# Nanobody edits against a DUF3107 domain-containing protein

Target sequence: MPSTTTIDIHVEDRQILDERLDAAVKDLQEAAMLTGTHGIIVTRNRPGSYTATLSEQVPFGMTREIIL

Starting nanobody, numbered sequentially along the chain: QVQLVESGGGSVQAGGSLRLSCAASGNISILRFMGWFRQGPGKEREGVASIVLSSGKTYYTDSVKGRFTISQDNAKNTIYLQMNSLKPEDTAMYFCAGMDKNPWGSSNPGEGLYWGRGTQVTVSS

Backbone model:
Amino acid sequence: MPSTTTIDIHVEDRQILDERLDAAVKDLQEAAMLTGTHGIIVTRNRPGSYTATLSEQVPFGMTREIIL
Amino acid sequence: QVQLVESGGGSVQAGGSLRLSCAASGNISILRFMGWFRQGPGKEREGVASIVLSSGKTYYTDSVKGRFTISQDNAKNTIYLQMNSLKPEDTAMYFCAGMDKNPWGSSNPGEGLYWGRGTQVTVSS
């Protein structure tokens, strides 16, 4: 079991960004299904820069967005 | 708006087999994953097996690999868990779960994740 599962996304095209974010959430949901203990946080660091990660601070089955 | 109903639990001797079923109904097109979780006496709930509904790709926790097989029947909106070579350690309440394709943006706890009521599996030595 990975101790950290985080995906960084750097894309300027909005449609490509949406596709990459969906793929990242899908991958993290797959990992979350192994334990059932983590939700997902998607952080917008800046335009075109996102980080998606598993977090115990978000309930399993939920995805939260944070804008820095 | 999605209902999950498990069946097939029961009691069996160690080394035996059981097959669990989970029928999904309601707005099932929103689901991306389905899977099985279990909770044994005095233990935390743990993942057992899951399947990506669109591709059929499967995942298993290490303790069940080679013994359990998850599968789906799309015509019946049902997943199965074939449990072979059962051990007393497999004794647990088994829950079917479904995960939404994109629960993104939801502020309501529990939205995007659906649970069945569970079916008991008891393995005696």

All structures and binding outcomes here are computer predictions, not measurements.

## N102G

With N102G, the modelled complex seems far more tightly bound. The starting nanobody has no reliable placement on the target, and Gly102 makes no lasting contact itself, so the benefit may come from letting CDR3 bend differently. The edit is carried forward.

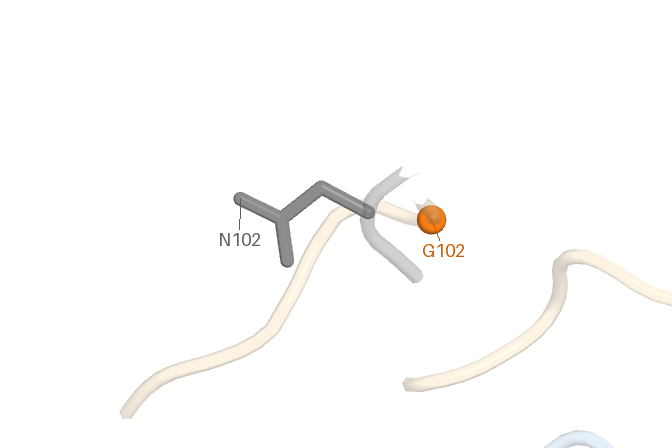
N102G, with no target residue near enough to draw; close-ups show old side chains in gray, new ones in orange and target residues in blue. Only one of the repeated predictions is pictured each time, with dashes for its possible hydrogen bonds; the text counts only contacts that most of the models share.

## S50D

If we introduce S50D, we see much looser predicted binding. Ser50 in CDR2 rests against the target's Met33, whereas the Asp variant has no convincing pose. A carboxylate is probably costly to bury beside that nonpolar side chain. Ser50 stays.

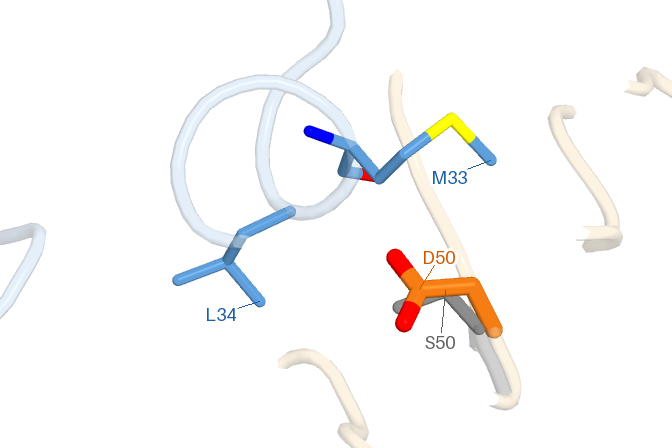
S50D laid onto the earlier design's pose, with target Met33 and Leu34.

## K57H

With K57H in place, the binder is expected to bind far worse. Lys57 in CDR2 only grazes the target's Glu30, and His57 keeps no stable contact. Losing a positive charge near that acid may matter, though so light a contact hardly explains the drop. Lys57 is retained.

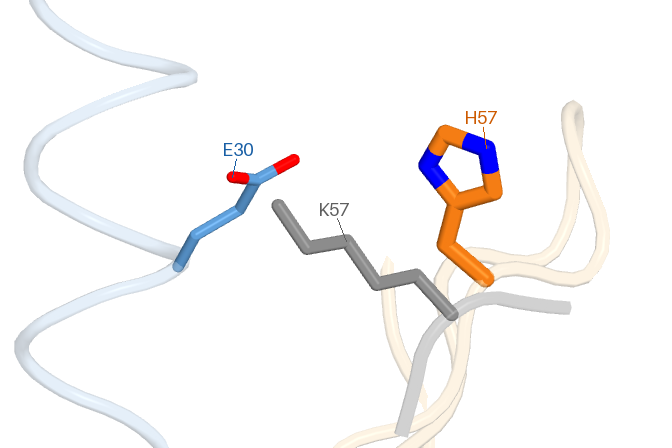
K57H beside target Glu30.

## S106H and G110S

With S106H and G110S, the predicted complex seems more loosely bound. In CDR3, position 106 trades a glancing contact with the target's Glu65 for equally faint ones with Met62 and Thr63. Position 110 loses its light touch on target Gly61, Met62 and Thr63. The effects cannot be separated, and neither edit is kept.

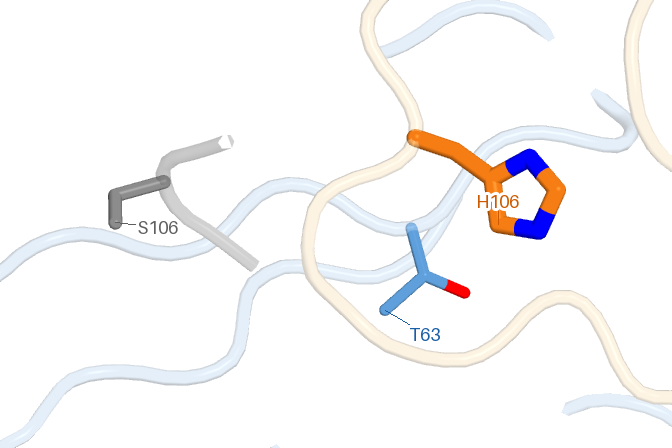
S106H near target Thr63, with the old binder laid onto the new pose.

## R32N

Introducing R32N gives much looser predicted binding. Arg32 in CDR1 forms a salt bridge with the target's Asp22, lies along Lys26 and hydrogen-bonds to Gln29. Asparagine is short and neutral, so it probably cannot span these helical residues, and the variant finds no dependable pose. Arg32 stays.

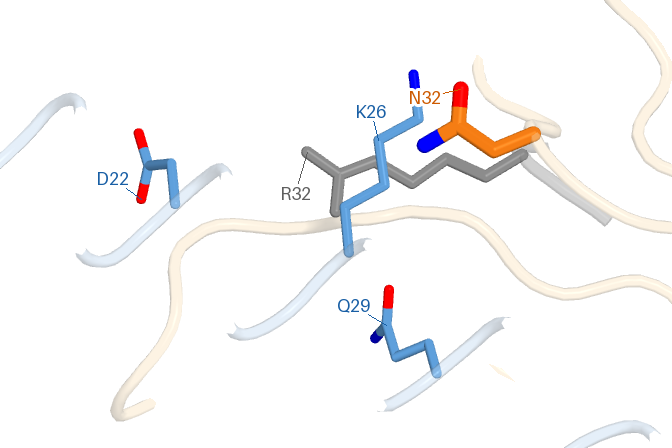
R32N with target Asp22, Lys26 and Gln29.

## W104Y

With W104Y in place, the binder is predicted to bind better. Trp104 in CDR3 sits against the target's Leu21, Val25 and Val42. Tyrosine gives up Val25 but keeps the other two and reaches Thr63 and Glu65, while the binder's Tyr59 gains contact with target Leu34. A smaller ring with a polar tip seems to suit this hydrophobic patch and its polar rim. This becomes the best design so far.

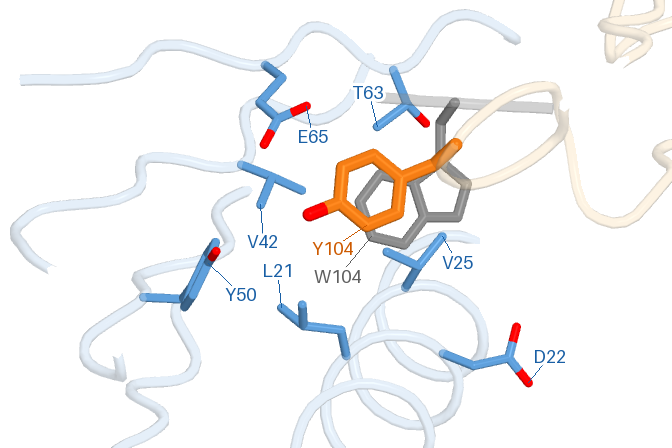
W104Y among target Leu21, Asp22, Val25, Val42, Tyr50, Thr63 and Glu65.

## Y59E and Y104R

With Y59E and Y104R, the modelled complex seems less tightly bound. Tyr59 in CDR2 hydrogen-bonds to the target's Glu30 and leans on it and Leu34; Glu59 instead brings like charges together. Arg104 forms a salt bridge with target Glu65 but leaves Leu21, Val42 and Thr63. New contacts from the binder's Lys57, Gly105 and Pro109 apparently do not compensate. Either edit could be responsible, and both are dropped.

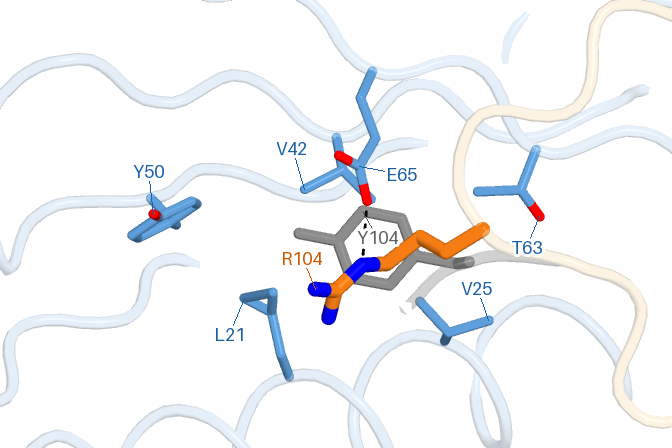
Y104R among target Leu21, Val25, Val42, Tyr50, Thr63 and Glu65.

## R32Y

If we introduce R32Y, predicted binding loosens greatly, and no trustworthy pose remains. Tyrosine is large and can hydrogen-bond, but it cannot replace arginine's salt bridge to the target's Asp22. Taken with R32N, this suggests that the position needs charge as well as reach. Arg32 is kept.

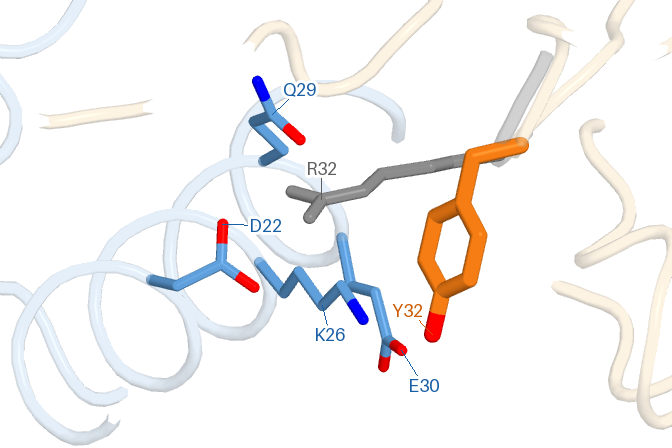
R32Y with target Asp22, Lys26, Gln29 and Glu30.

## Y104N

With Y104N in place, the binder is expected to bind much worse. Where tyrosine contacts the target's Leu21, Val42, Thr63 and Glu65, asparagine merely brushes Leu21. A small amide presumably leaves the hydrophobic patch uncovered, so Tyr104 stays.

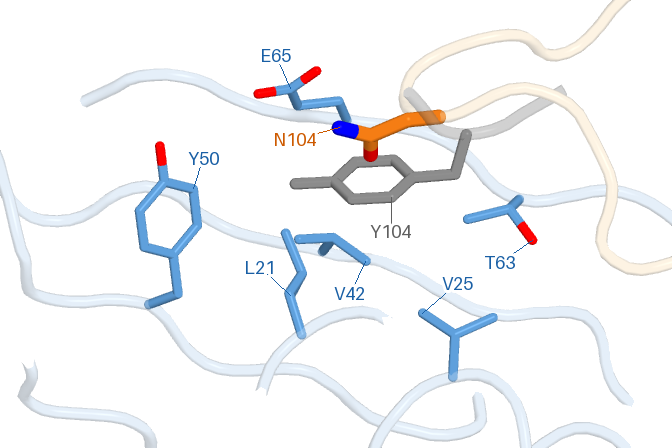
Y104N among target Leu21, Val25, Val42, Tyr50, Thr63 and Glu65.

## F33M and M99L

With F33M and M99L, the predicted complex seems more tightly bound. In CDR1, the binder's Phe33 meets target Lys26, Gln29, Glu30 and Met33, and its methionine replacement keeps only the last two. In CDR3, Leu99 retains target Gln29 and Met33 while exchanging Phe60 for Gly61. The pair may fit more comfortably around the target's Met33, but the contacts do not explain the gain, and neither edit can be credited alone. Both are carried forward.

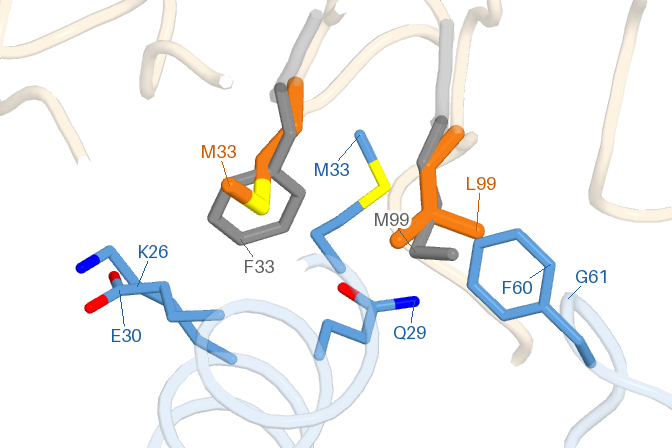
F33M and M99L with target Lys26, Gln29, Glu30, Met33, Phe60 and Gly61.

## D100S and Y104F

Introducing D100S and Y104F gives looser predicted binding. Ser100 in CDR3 preserves the backbone hydrogen bond to the target's Gln29. In the best design so far, Tyr104 contacts target Leu21, Asp22, Val25, Val42 and Glu65, and hydrogen-bonds to the last. Phenylalanine loses that bond along with Asp22 and Val25, and picks up Thr63, which the binder's Pro103 lets go. The missing hydroxyl is a plausible cause, although it is not tested alone. Neither edit is kept.

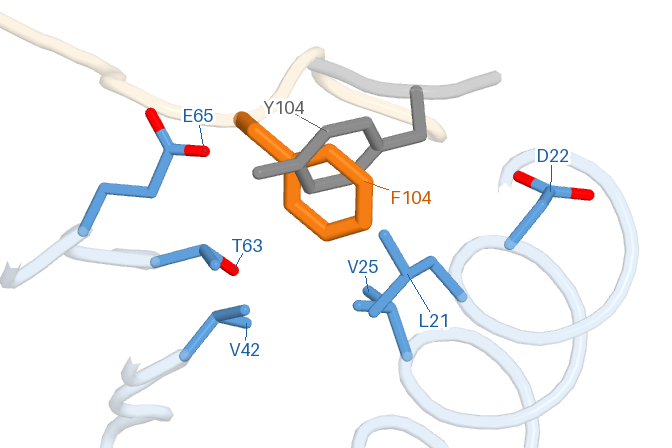
Y104F with target Leu21, Asp22, Val25, Val42, Thr63 and Glu65, the old binder laid onto the new pose.

## D100G

With D100G in place, the binder is predicted to bind about as well. The hydrogen bond to the target's Gln29 survives, as it uses the backbone. The binder's Gly105 and Glu111 gain hydrogen bonds to target Asp18 and Thr63, respectively, while its Leu113 leaves Gly61. The side chain at 100 seems dispensable, which points further toward Y104F in the previous design. With no clear gain, Asp100 stays.

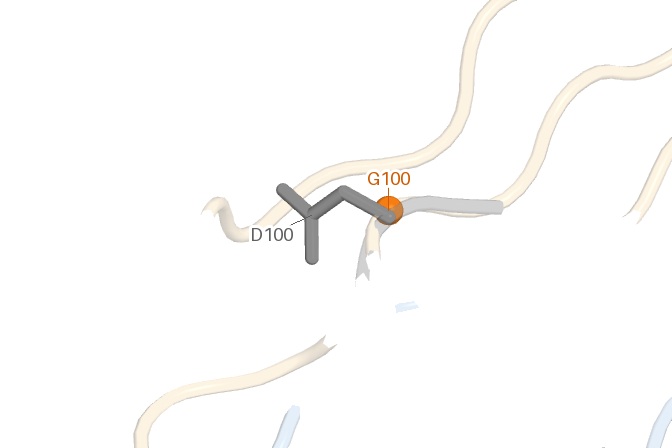
D100G, with no target residue near enough to draw.

## L99Y

With L99Y, the modelled complex seems about as tightly bound. Tyrosine keeps leucine's contacts with the target's Gln29, Met33 and Gly61 and adds Phe60, while the binder's Met33 reaches target Gln29. There appears to be room for a ring, but the extra contact brings no evident benefit. Leu99 is retained.

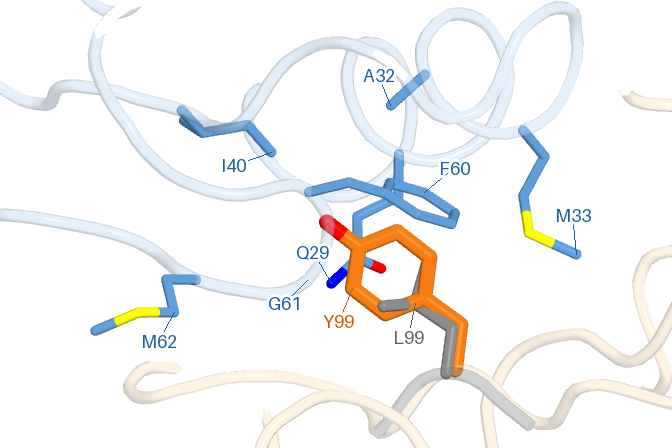
L99Y among target Gln29, Ala32, Met33, Ile40, Phe60, Gly61 and Met62.

## G35M

If we introduce G35M, we see far looser predicted binding. Gly35, at the end of CDR1, just reaches the target's Met33, and the methionine variant has no settled pose. The new side chain probably occupies space that the target's methionine needs. Gly35 stays.

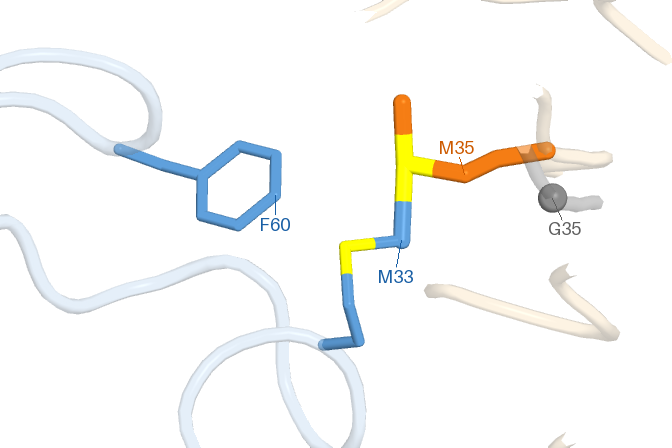
G35M with target Met33 and Phe60.

## Y59E

With Y59E alone, the binder is expected to bind far worse. Tyrosine's hydrogen bond and packing with the target's Glu30 disappear, leaving only a faint contact with Leu34. The binder's Lys57 gains a salt bridge to Glu30, seemingly too little to replace the ring. An acid looks ill-suited beside that glutamate, and Tyr59 is kept.

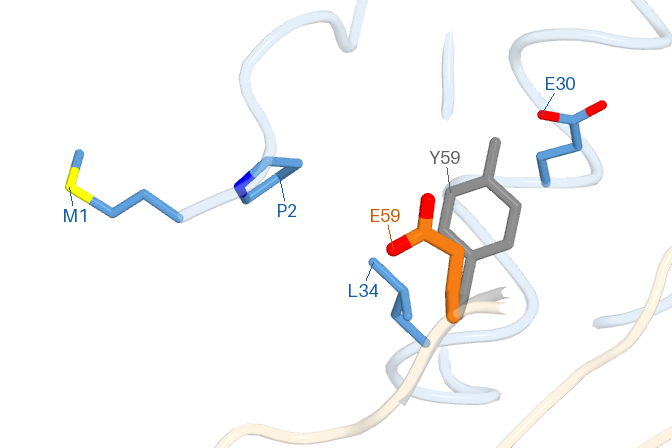
Y59E with target Met1, Pro2, Glu30 and Leu34.

## R32Y and L99P

With R32Y and L99P, the predicted complex seems much more loosely bound. Tyr32 lies against the target's Lys26 and Gln29 but makes neither of arginine's polar bonds. Pro99 keeps target Gln29 and Met33 and loses Gly61. Further along CDR3, Asp100 loses its hydrogen bond to target Gln29, Pro103 leaves Thr63 and Tyr104 leaves Asp22. Proline may distort the loop, but R32Y was already very damaging alone. Both are dropped.

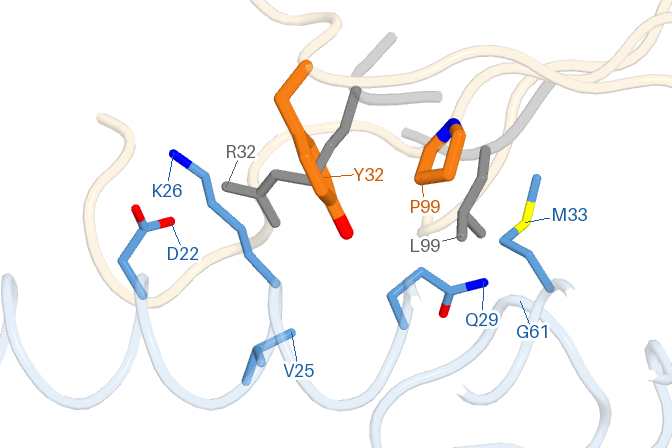
R32Y and L99P with target Asp22, Val25, Lys26, Gln29, Met33 and Gly61.

## S50G

Introducing S50G gives much looser predicted binding, with no reliable pose. Glycine removes the side chain that meets the target's Met33 and may also make the binder's strand too flexible. Since aspartate fares badly too, the position seems to need a small, uncharged side chain. Ser50 stays.

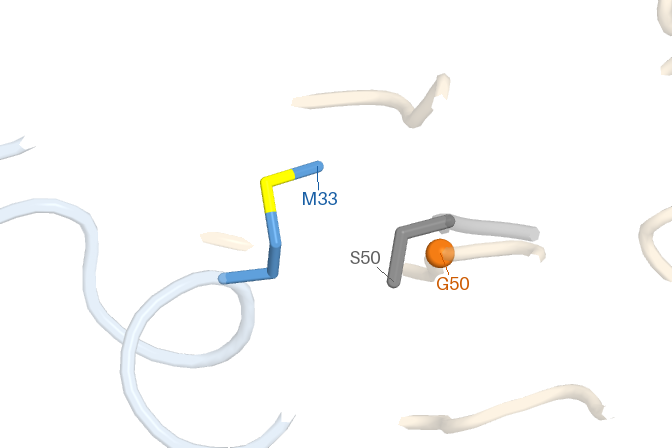
S50G beside target Met33.

## The best design and what this target wants

The best design overall combines F33M, M99L, N102G and W104Y. It has a confidently modelled interface and is predicted to bind far better than the starting nanobody.

Its sequence: QVQLVESGGGSVQAGGSLRLSCAASGNISILRMMGWFRQGPGKEREGVASIVLSSGKTYYTDSVKGRFTISQDNAKNTIYLQMNSLKPEDTAMYFCAGLDKGPYGSSNPGEGLYWGRGTQVTVSS

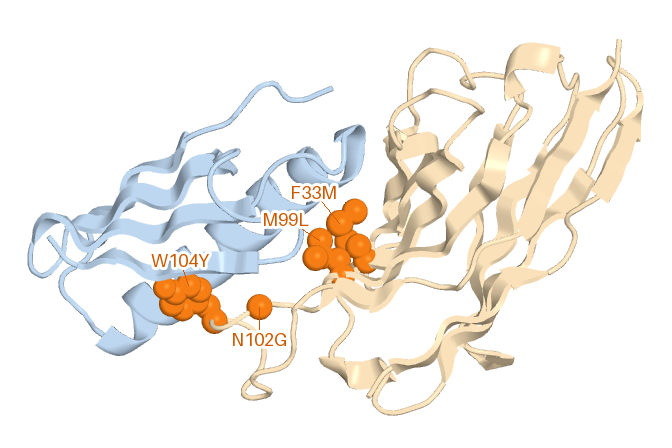
The final complex, with the target pale blue, the binder pale orange and side chains that differ from the start as orange spheres.

The predictions favor a close, uncharged fit around the target's Met33, supplied by the binder's Met33, Phe37, Ser50 and Leu99, with Gly35 leaving room. Position 99 accepts leucine or tyrosine. Next to this, the binder's Phe37, Leu113 and Trp115 cover target Phe60.

Along the target's helical face, they favor the long, positive Arg32 for Asp22, Lys26 and Gln29, and the hydrogen-bonding ring of Tyr59 for Glu30 and Leu34, with Lys57 nearby. In CDR3, tyrosine does best of the residues tried at 104, covering target Leu21, Val25 and Val42 while bonding to Glu65. Glycine is favored at 102, probably for loop shape, and position 100 seems to contribute mainly its backbone.

The predictions argue against acids at binder positions 50 and 59, bulk at 35, glycine at 50, histidine at 57, a neutral residue at 32 and a small polar one at 104.